The target is a STAS/SEC14 domain-containing protein from Methanofollis.

Target sequence: MIEKLDQSEGKVVGYRVSGRLTAADYDRIFADAGGVIGEYGAIRMLCDMEEFQGVELAALWEDFEFGIKYGRSVERLAIVGDAAWEKWIARLAVPLYAHEGRYFPESERDAAWVWLREGTG

Starting binder sequence: SEEEIREIVRELRRLLRRVREHPEGAPDEEEVLEEIAREFPEVVEEVIDRMHESERPEQFAEAIDAIIALAKLLQRRLREVRARRRARQ

This is the structural model for those sequences.
């Protein structure tokens, strides 16, 4: 499941990710992010992965095809989480999705927002 | 287990070699790359699920590196071969 965070503003958007990501979840993120990219020319994303449990195969198939067609559209990606496996998921995800990415523990979530907003003012 | 992780890395490296060694411009290039693209997400799903279950996710570092290398190369090759096909229309 994907929930958009209230701190989202301009080209900086945040999502809370919970459970296993489905193709439907991916479609919702893609539609939302597409609108932001269309308006601002780029997107910067925060993903709160504290409740993340994995990705369904159908979503991975869809993600792979979108990567071929659209490439990487994310300027900065912040992954926020506390579990060791979430840090390692970030090590996988950041190079695939973003030009620049960082992992933040939950206690440093405010720093993630600050980093994502650098230079947007 | 460590042995299962090593098997995953071997599979990823086999797929990566298949992409690297298949000639660009060969008549069957798109078909071979699409075949590999069908196998790749299944291996990624397995790695993610095993990391979720693992007490030692750092053991997947080599698999992660291989996934990144394969994804980038495969997507680039597919993008190029599909663009060449469209240009001939």
């Amino acid at each position: 499941m994907i929930e958009k965070l209230d701190q989202s503003e301009g080209k900086v958007v945040g999502y809370r990710v919970s459970g296993r990501l489905t193709a439907a979840d991916y479609d919702r993120i893609f539609a939302d992010a597409g609108g932001v990219i269309g308006e601002y020319g780029a997107i910067r994303m925060l993903c709160d992965m504290e409740e993340f449990q994995g990705v369904e195969l159908a979503a991975l198939w869809e993600d792979f095809e979108f990567g071929i067609k659209y490439g990487r559209s994310v300027e900065r990606l912040a992954i926020v989480g506390d579990a060791a496996w979430e840090k390692w998921i970030a090590r996988l995800a950041v190079p695939l999705y973003a030009h620049e990415g960082r992992y933040f523990p939950e206690s440093e979530r405010d720093a993630a927002w600050v980093w994502l907003r650098e230079g947007t003012g | 287990s460590e042995e299962e992780i090593r098997e995953i890395v071997r599979e990823l490296r086999r797929l990566l070699r298949r992409v690297r060694e298949h000639p660009e411009g060969a008549p069957d290039e798109e078909e071979v790359l699409e075949e590999i693209a069908r196998e790749f997400p299944e291996v990624v799903e397995e790695v993610i699920d095993r990391m979720h279950e693992s007490e030692r996710p750092e053991q997947f570092a080599e698999a992660i590196d291989a996934i990144i290398a394969l994804a980038k190369l495969l997507q680039r090759r597919l993008r190029e071969v599909r663009a060449r096909r469209r240009a001939r229309q």

All structures and outcomes here are computed predictions, and none has been verified by measurement.

True or false: in the starting binder, Ile48→Tyr + Pro57→Ile + Glu58→Ala would cost some predicted binding to the target.

Prediction: True, and the loss is large. In the parent, meaning the best design so far, Ile48 on helix 2 rests against target Ile89. On helix 3, Pro57 meets target Ala84, Trp85 and Trp88, and Glu58 also lies against Trp88. The new design has no reliable bound arrangement. Crowding by tyrosine or disturbed packing around the tryptophans could be responsible, but the replacements cannot be judged separately.

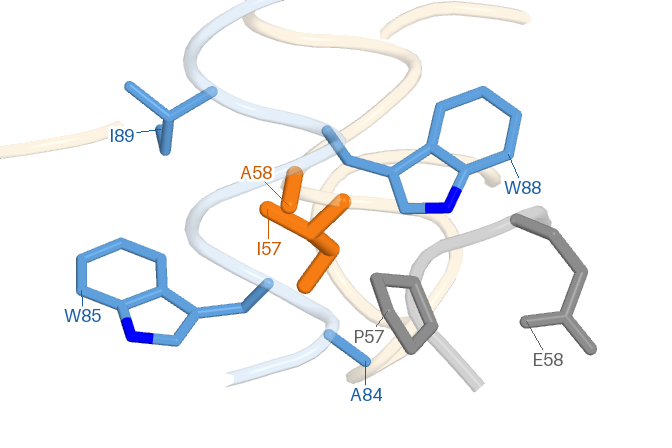
Pro57→Ile and Glu58→Ala, overlaid on the parent's pose near target Ala84, Trp85, Trp88 and Ile89, with old side chains gray, new ones orange and target residues blue. These views use one predicted model apiece and draw its polar contacts as dashes; only those that persist from model to model count as bonds in the text.

Categorise the expected effect of His52→Phe + Lys72→Glu + Leu74→Ser: affinity-enhancing, affinity-reducing or affinity-neutral.

Prediction: Strongly affinity-reducing. The parent's His52 hydrogen-bonds to the backbone of target Gln53 and touches Trp85, while Lys72 and Leu74 lie against target Pro95 and Phe64, respectively. Phenylalanine cannot make that hydrogen bond, glutamate reverses a charge, and serine offers little nonpolar surface. Any of these may explain why the complex becomes uncertain.

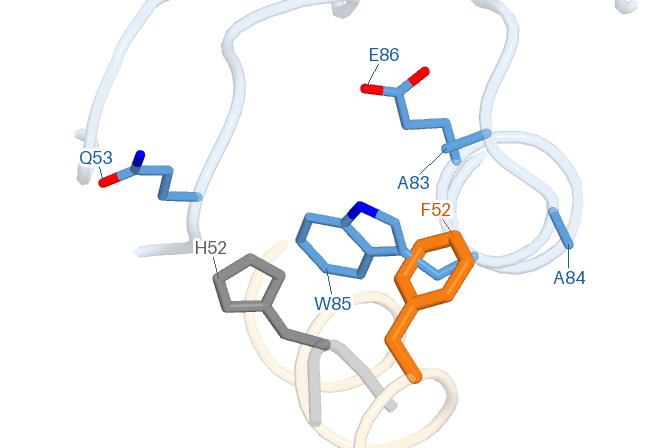
His52→Phe, overlaid on the parent's pose near target Gln53, Ala84 and Trp85.

Should I expect Asp65→Gln to boost binding?

Prediction: No, expect a steep decline. Asp65, on binder helix 3, forms a salt bridge with target Arg91. Glutamine is still polar, but it is longer and uncharged, and this replacement alone leaves the binder without a dependable placement. The likely lesson is that Arg91 needs an acidic partner.

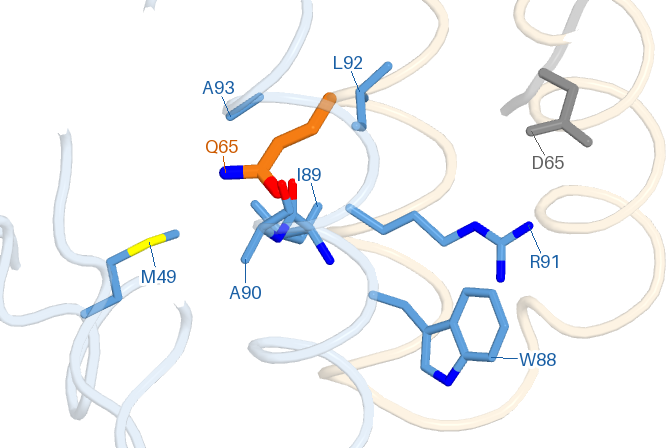
Asp65→Gln, overlaid on the parent's pose near target Trp88, Arg91 and Leu92.

Is the modelled effect of Ile48→His + Ile64→Asp + Ile68→Phe on affinity positive, negative or null?

Prediction: Strongly negative. These binder isoleucines cover a largely hydrophobic patch on the target: Ile48 meets Ile89, Ile64 meets Trp88, Arg91 and Leu92, and Ile68 meets Leu92, Pro95 and Leu96. No convincing complex forms after the replacements. Burying an aspartate is probably costly, although the two new rings may also fit badly.

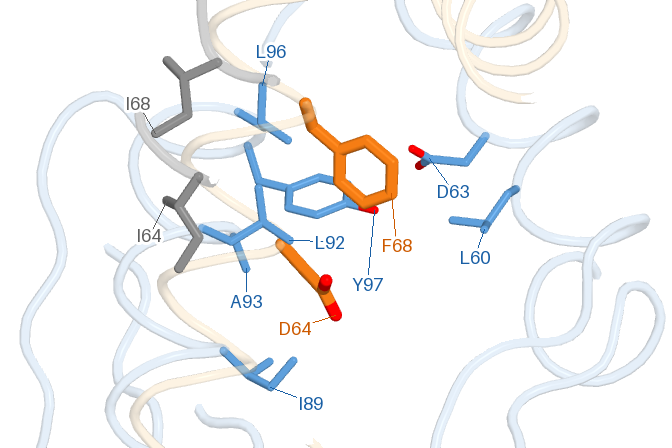
Ile68→Phe and Ile64→Asp, overlaid on the parent's pose near target Ile89, Leu92 and Leu96.

True or false: Glu45→Gln + His52→Arg + Gln75→Trp would weaken predicted binding.

Prediction: True, by a wide margin. The parent's Glu45 forms a salt bridge with target Arg20, hydrogen-bonds to the backbone of Leu57 and touches Leu57 and Leu60. Binder His52 and Gln75 hydrogen-bond to the target backbone at Gln53 and Phe64, respectively. The design removes a charge, adds another and introduces a bulky ring, and its position on the target becomes uncertain. No single replacement can be blamed from this result.

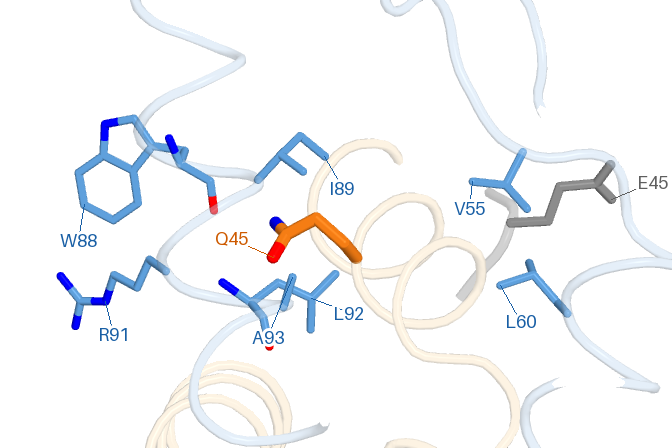
Glu45→Gln, overlaid on the parent's pose near target Val55, Leu60 and Ile89.

Is Glu45→Pro + Ile67→Val + Leu78→Phe expected to be affinity-enhancing, affinity-reducing or affinity-neutral?

Prediction: Sharply affinity-reducing. Proline cannot keep Glu45's salt bridge to target Arg20 and may distort binder helix 2. Valine shortens the side chain that meets target Leu92, while phenylalanine enlarges the one against target Phe64 and Ile68. Again there is no trustworthy complex. Both designs that remove Glu45's charge fare badly, which suggests it matters, though each carries other replacements.

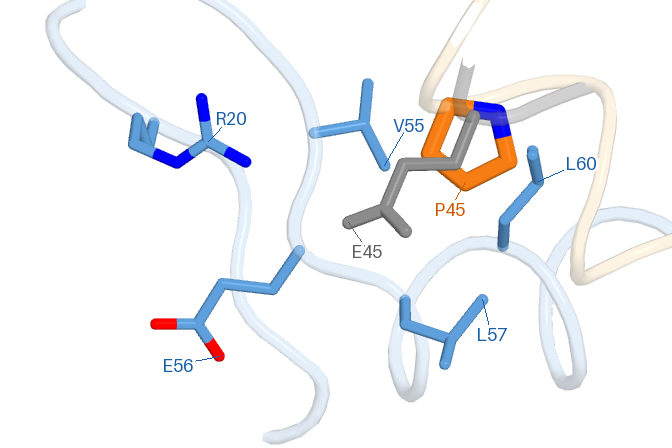
Glu45→Pro near target Arg20, Leu57 and Leu60.

Should I expect Ala61→Gly to strengthen binding?

Prediction: Yes, a boost is likely. Ala61, on binder helix 3, presses its methyl group against target Trp88. Glycine hardly reaches that ring, but Met51 on binder helix 2 now contacts it. Removing the methyl may let the binder settle differently around the tryptophan, despite glycine's usual cost to a helix. This design becomes the parent.

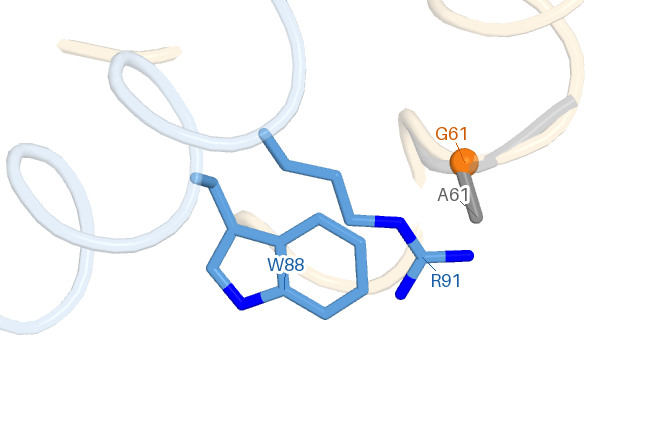
Ala61→Gly near target Trp88 and Arg91.

Does Gln75→Trp alone have a positive, negative or null effect on computed affinity?

Prediction: Negative, and markedly so. Gln75, on binder helix 3, lies against target Phe64, Gly67 and Ile68 and hydrogen-bonds to the backbone of Phe64. With tryptophan there, no credible bound arrangement emerges. The large, rigid ring probably cannot fit so near the target helix or reproduce the bond. It could also account for the earlier decline with Glu45→Gln + His52→Arg + Gln75→Trp.

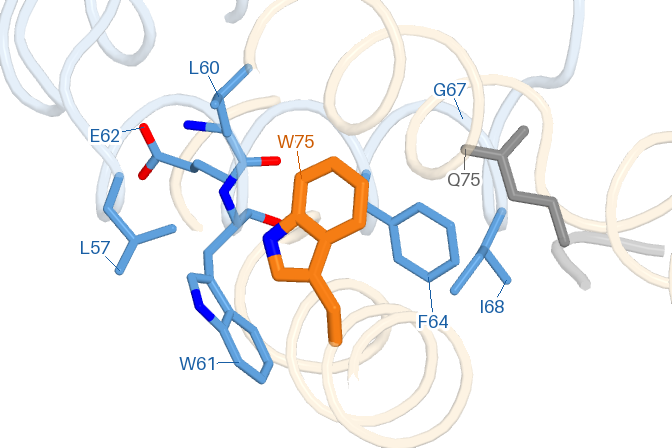
Gln75→Trp, overlaid on the parent's pose near target Phe64, Gly67 and Ile68.

True or false: Pro41→Leu + Glu42→Arg + His52→Arg would cost the binder some of its predicted binding.

Prediction: False; it gains binding. All three positions are on binder helix 2. Pro41 touches target Leu60 and Trp61, and leucine extends that contact to Phe64, a good match for a nonpolar side chain. Arg42 lies against target Leu57 as glutamate did, and Arg52 keeps histidine's contact with target Trp85 and its hydrogen bond to the Gln53 backbone.

Elsewhere, binder Ala37 reaches target Trp61, binder Ala71 reaches target Leu96, and binder Glu34 no longer sits near the like charge of target Glu65. Binder Phe40 and Glu45 lose packing against target Phe64 and Leu60, respectively. Leucine's wider reach is a plausible source of the gain, but the credit belongs to the set. This design becomes the parent, carrying all three replacements along with Gly61.

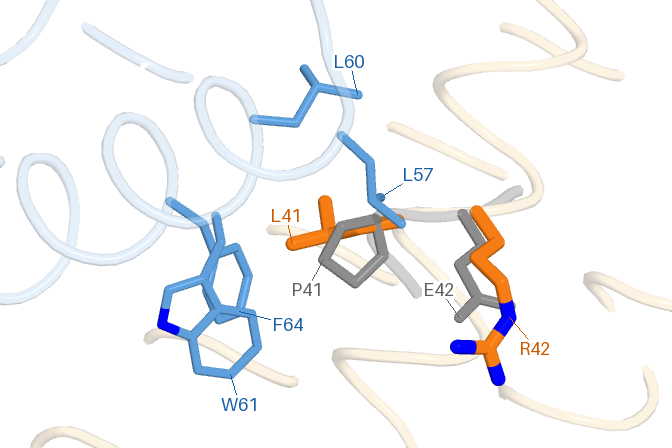
Pro41→Leu and Glu42→Arg near target Leu57, Leu60, Trp61 and Phe64.

Categorise Ala69→Glu by its expected effect: affinity-enhancing, affinity-reducing or affinity-neutral.

Prediction: Affinity-neutral. Neither alanine nor glutamate at this position on binder helix 3 makes lasting contact with the target, so the added charge has no partner there. Binder Arg52 comes near the like-charged target Arg20, at no evident cost. The parent is kept.

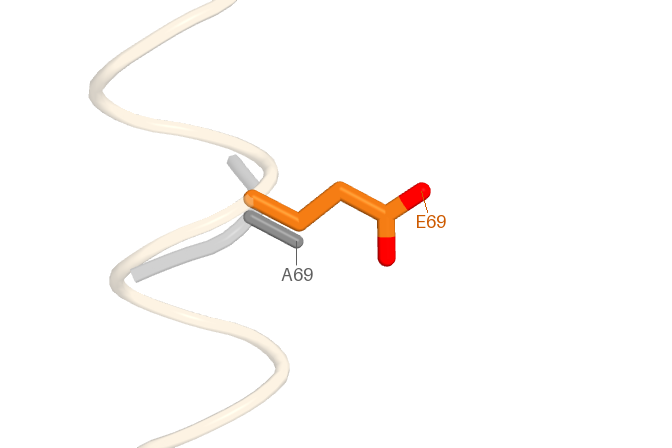
Ala69→Glu, with no target residue close enough to show.

Should I expect a gain in binding from Glu11→Gln?

Prediction: No, expect essentially no change. Position 11 is on binder helix 1, and neither side chain engages the target. Unlike the charge on binder Asp65, this one has no partner across the interface, which probably explains why it is dispensable. The parent stands.

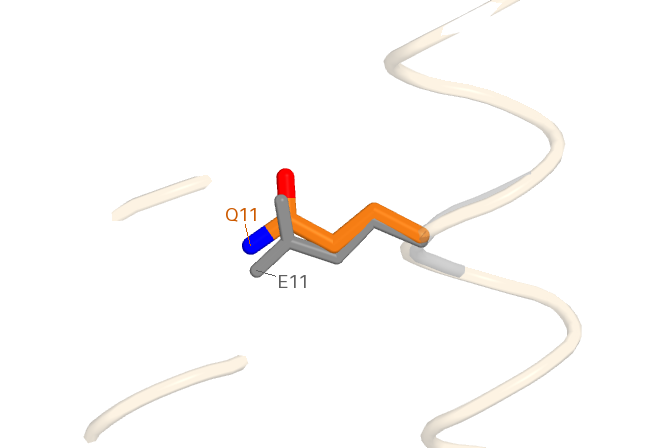
Glu11→Gln, with no target residue within range.

Is the modelled effect of Gly61→Ala on affinity positive, negative or null?

Prediction: Null. Restoring the methyl turns a glancing contact with target Trp88 back into packing, yet the design fares about as well as its parent. Glycine's earlier advantage may therefore depend on the rest of the binder, whose helix 2 has since changed; the contacts do not settle this. Gly61 stays.

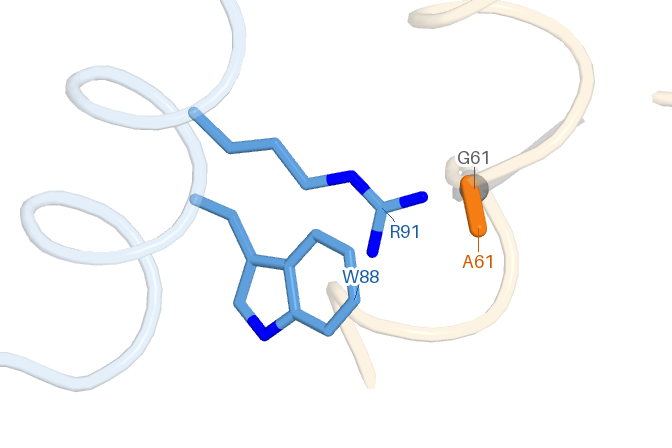
Gly61→Ala near target Trp88 and Arg91.

True or false: Glu34→Lys + Arg42→Lys + Lys72→Gln would reduce predicted binding.

Prediction: False; binding is retained at about the same level. Binder Lys34 lies against target Trp61, which glutamate only grazed, and Lys42 preserves the contact with target Leu57. Binder Gln72 trades lysine's packing on target Pro95 for a hydrogen bond to its backbone. These positions seem to accept various long polar side chains, although small gains and losses could cancel. The replacements are not adopted.

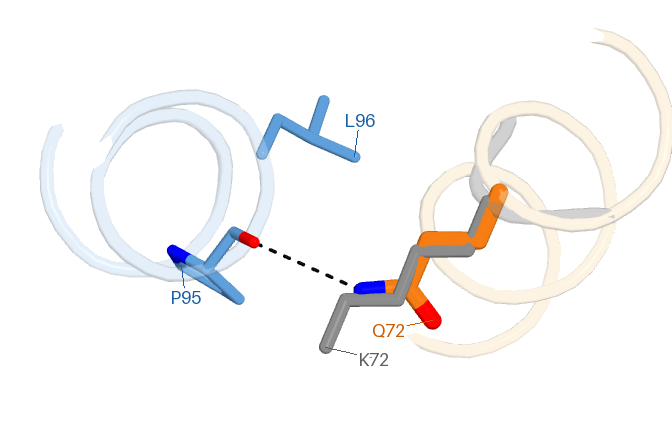
Lys72→Gln near target Pro95 and Leu96.

Would Arg6→Glu be classed as affinity-enhancing, affinity-reducing or affinity-neutral in the model?

Prediction: Affinity-neutral. The replacement reverses a charge on binder helix 1, but neither residue holds a contact with the target. Charge away from the interface appears to matter little here, and the parent is unchanged.

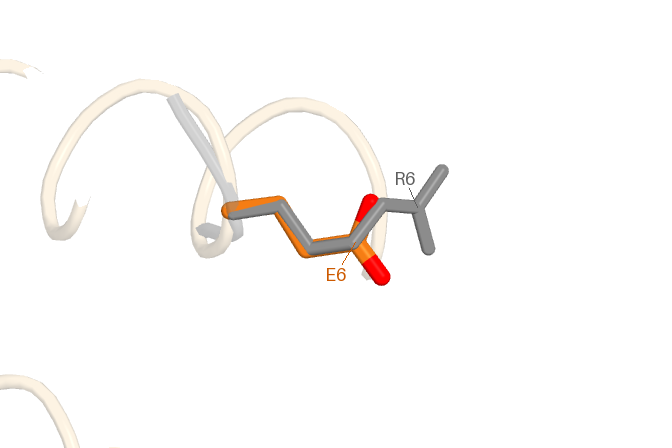
Arg6→Glu, with no target residue near enough to draw.

Should I expect Phe40→Tyr to improve binding?

Prediction: No, expect much the same binding. Phe40, on binder helix 2, only brushes target Phe64, whereas tyrosine rests against it, and binder Glu45 regains contact with target Leu60. Aromatic rings suit each other, but the contacts do not explain why the added packing brings no benefit. Phe40 remains.

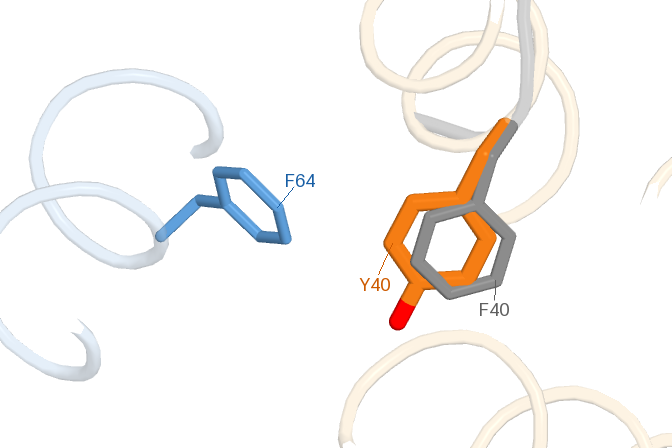
Phe40→Tyr beside target Phe64.

Is Gln75→Ile expected to have a positive, negative or null effect on affinity?

Prediction: Negative, though less severely than tryptophan at the same position. Isoleucine still touches target Phe64 and Ile68, but it loses the contact with Gly67 and cannot hydrogen-bond to the Phe64 backbone. Taken together, the two replacements suggest that this site needs glutamine's slender shape and amide tip, despite its nonpolar neighbours. The parent keeps Gln75.

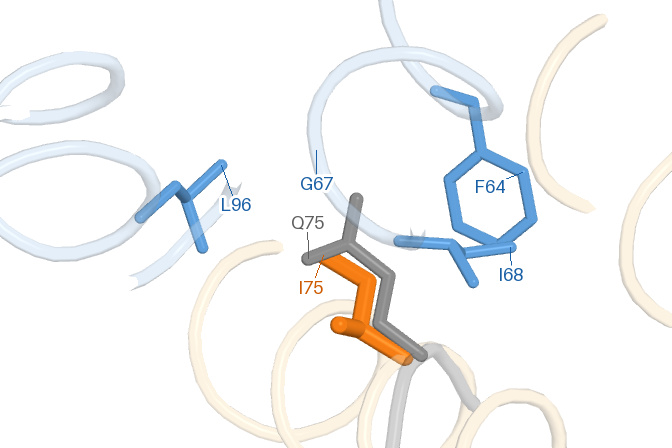
Gln75→Ile near target Phe64, Gly67, Ile68 and Leu96.

True or false: Met51→Ile would cost the binder some predicted binding.

Prediction: False; binding holds roughly steady. Met51, on binder helix 2, meets target Trp88 and Ile89. Isoleucine keeps Ile89 and exchanges Trp88 for Trp85, so either hydrophobic side chain seems to serve. Binder Glu45 regains target Leu60, while binder Glu34 and Arg52 approach like charges at target Glu65 and Arg20, respectively. With no net gain, Met51 stays.

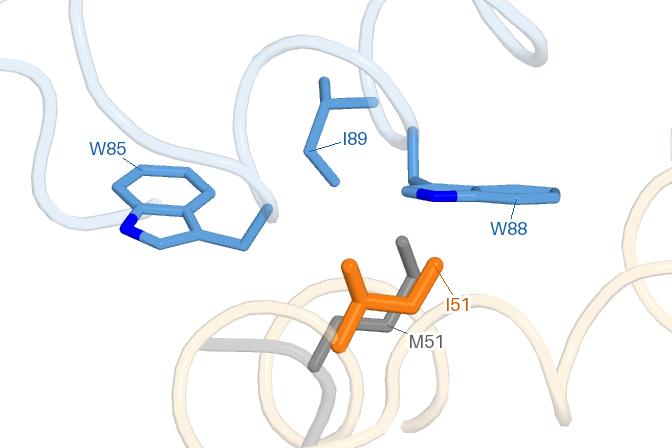
Met51→Ile near target Trp85, Trp88 and Ile89.

Categorise the computed effect of Arg38→Asn: affinity-enhancing, affinity-reducing or affinity-neutral.

Prediction: Affinity-neutral. Arg38, on binder helix 2, lies against target Trp61. Asparagine keeps that contact and adds a hydrogen bond to the tryptophan. The bond may simply replace one that water would make, leaving little advantage. The parent is retained.

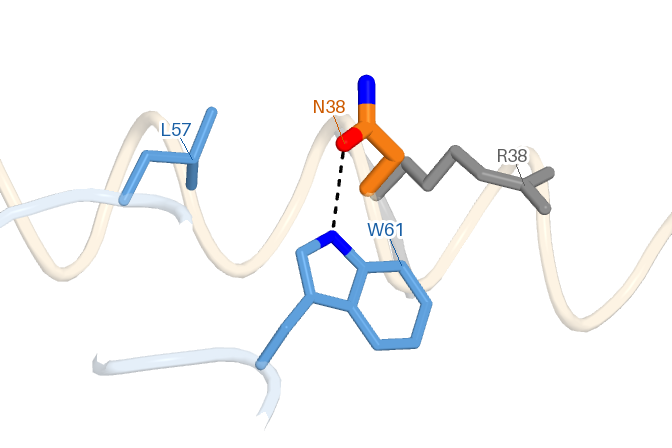
Arg38→Asn near target Leu57 and Trp61.

The best design overall carries Pro41→Leu + Glu42→Arg + His52→Arg + Ala61→Gly. It is predicted to bind far better than the starting binder, and its interface is modelled with confidence.

Final binder sequence: SEEEIREIVRELRRLLRRVREHPEGAPDEEEVLEEIAREFLRVVEEVIDRMRESERPEQFGEAIDAIIALAKLLQRRLREVRARRRARQ

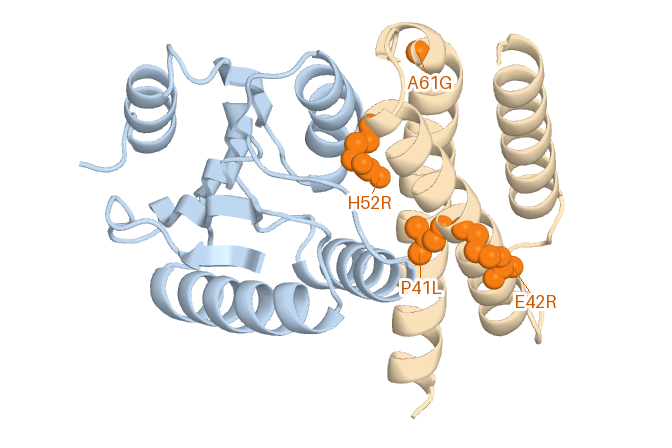
The final complex, with the target pale blue, the binder pale orange and the side chains that differ from the start shown as orange spheres.

The predictions favor a binder whose helices 2 and 3 cover two hydrophobic patches on the target. Around target Leu60, Trp61, Phe64 and Ile68, the binder supplies nonpolar Ala37, Leu41, Val44, Leu74 and Leu78. Around target Trp85, Trp88, Ile89, Leu92 and Pro95, it supplies Ile48, Pro57, Ile64, Ile67 and Ile68, with methionine or isoleucine at 51 and a small residue, glycine or alanine, at 61.

Among the binder's polar positions, the best supported are Asp65, pairing with target Arg91, and Gln75, bonding to the backbone of target Phe64. The favored design also keeps acidic Glu45 and Asp49 opposite target Arg20, Arg82 opposite target Glu65, and a hydrogen-bonding side chain at 52 for the backbone of target Gln53, though none of these is tested alone.

The predictions argue against neutralising binder Asp65 or putting a bulky or purely hydrophobic residue at 75. More tentatively, they discourage removing the charge at 45 or placing charged or bulky groups among the interface isoleucines. Binder positions 6, 11, 34, 38, 40, 42, 69 and 72 allow some variation, but an extra contact at these sites does not by itself improve predicted binding.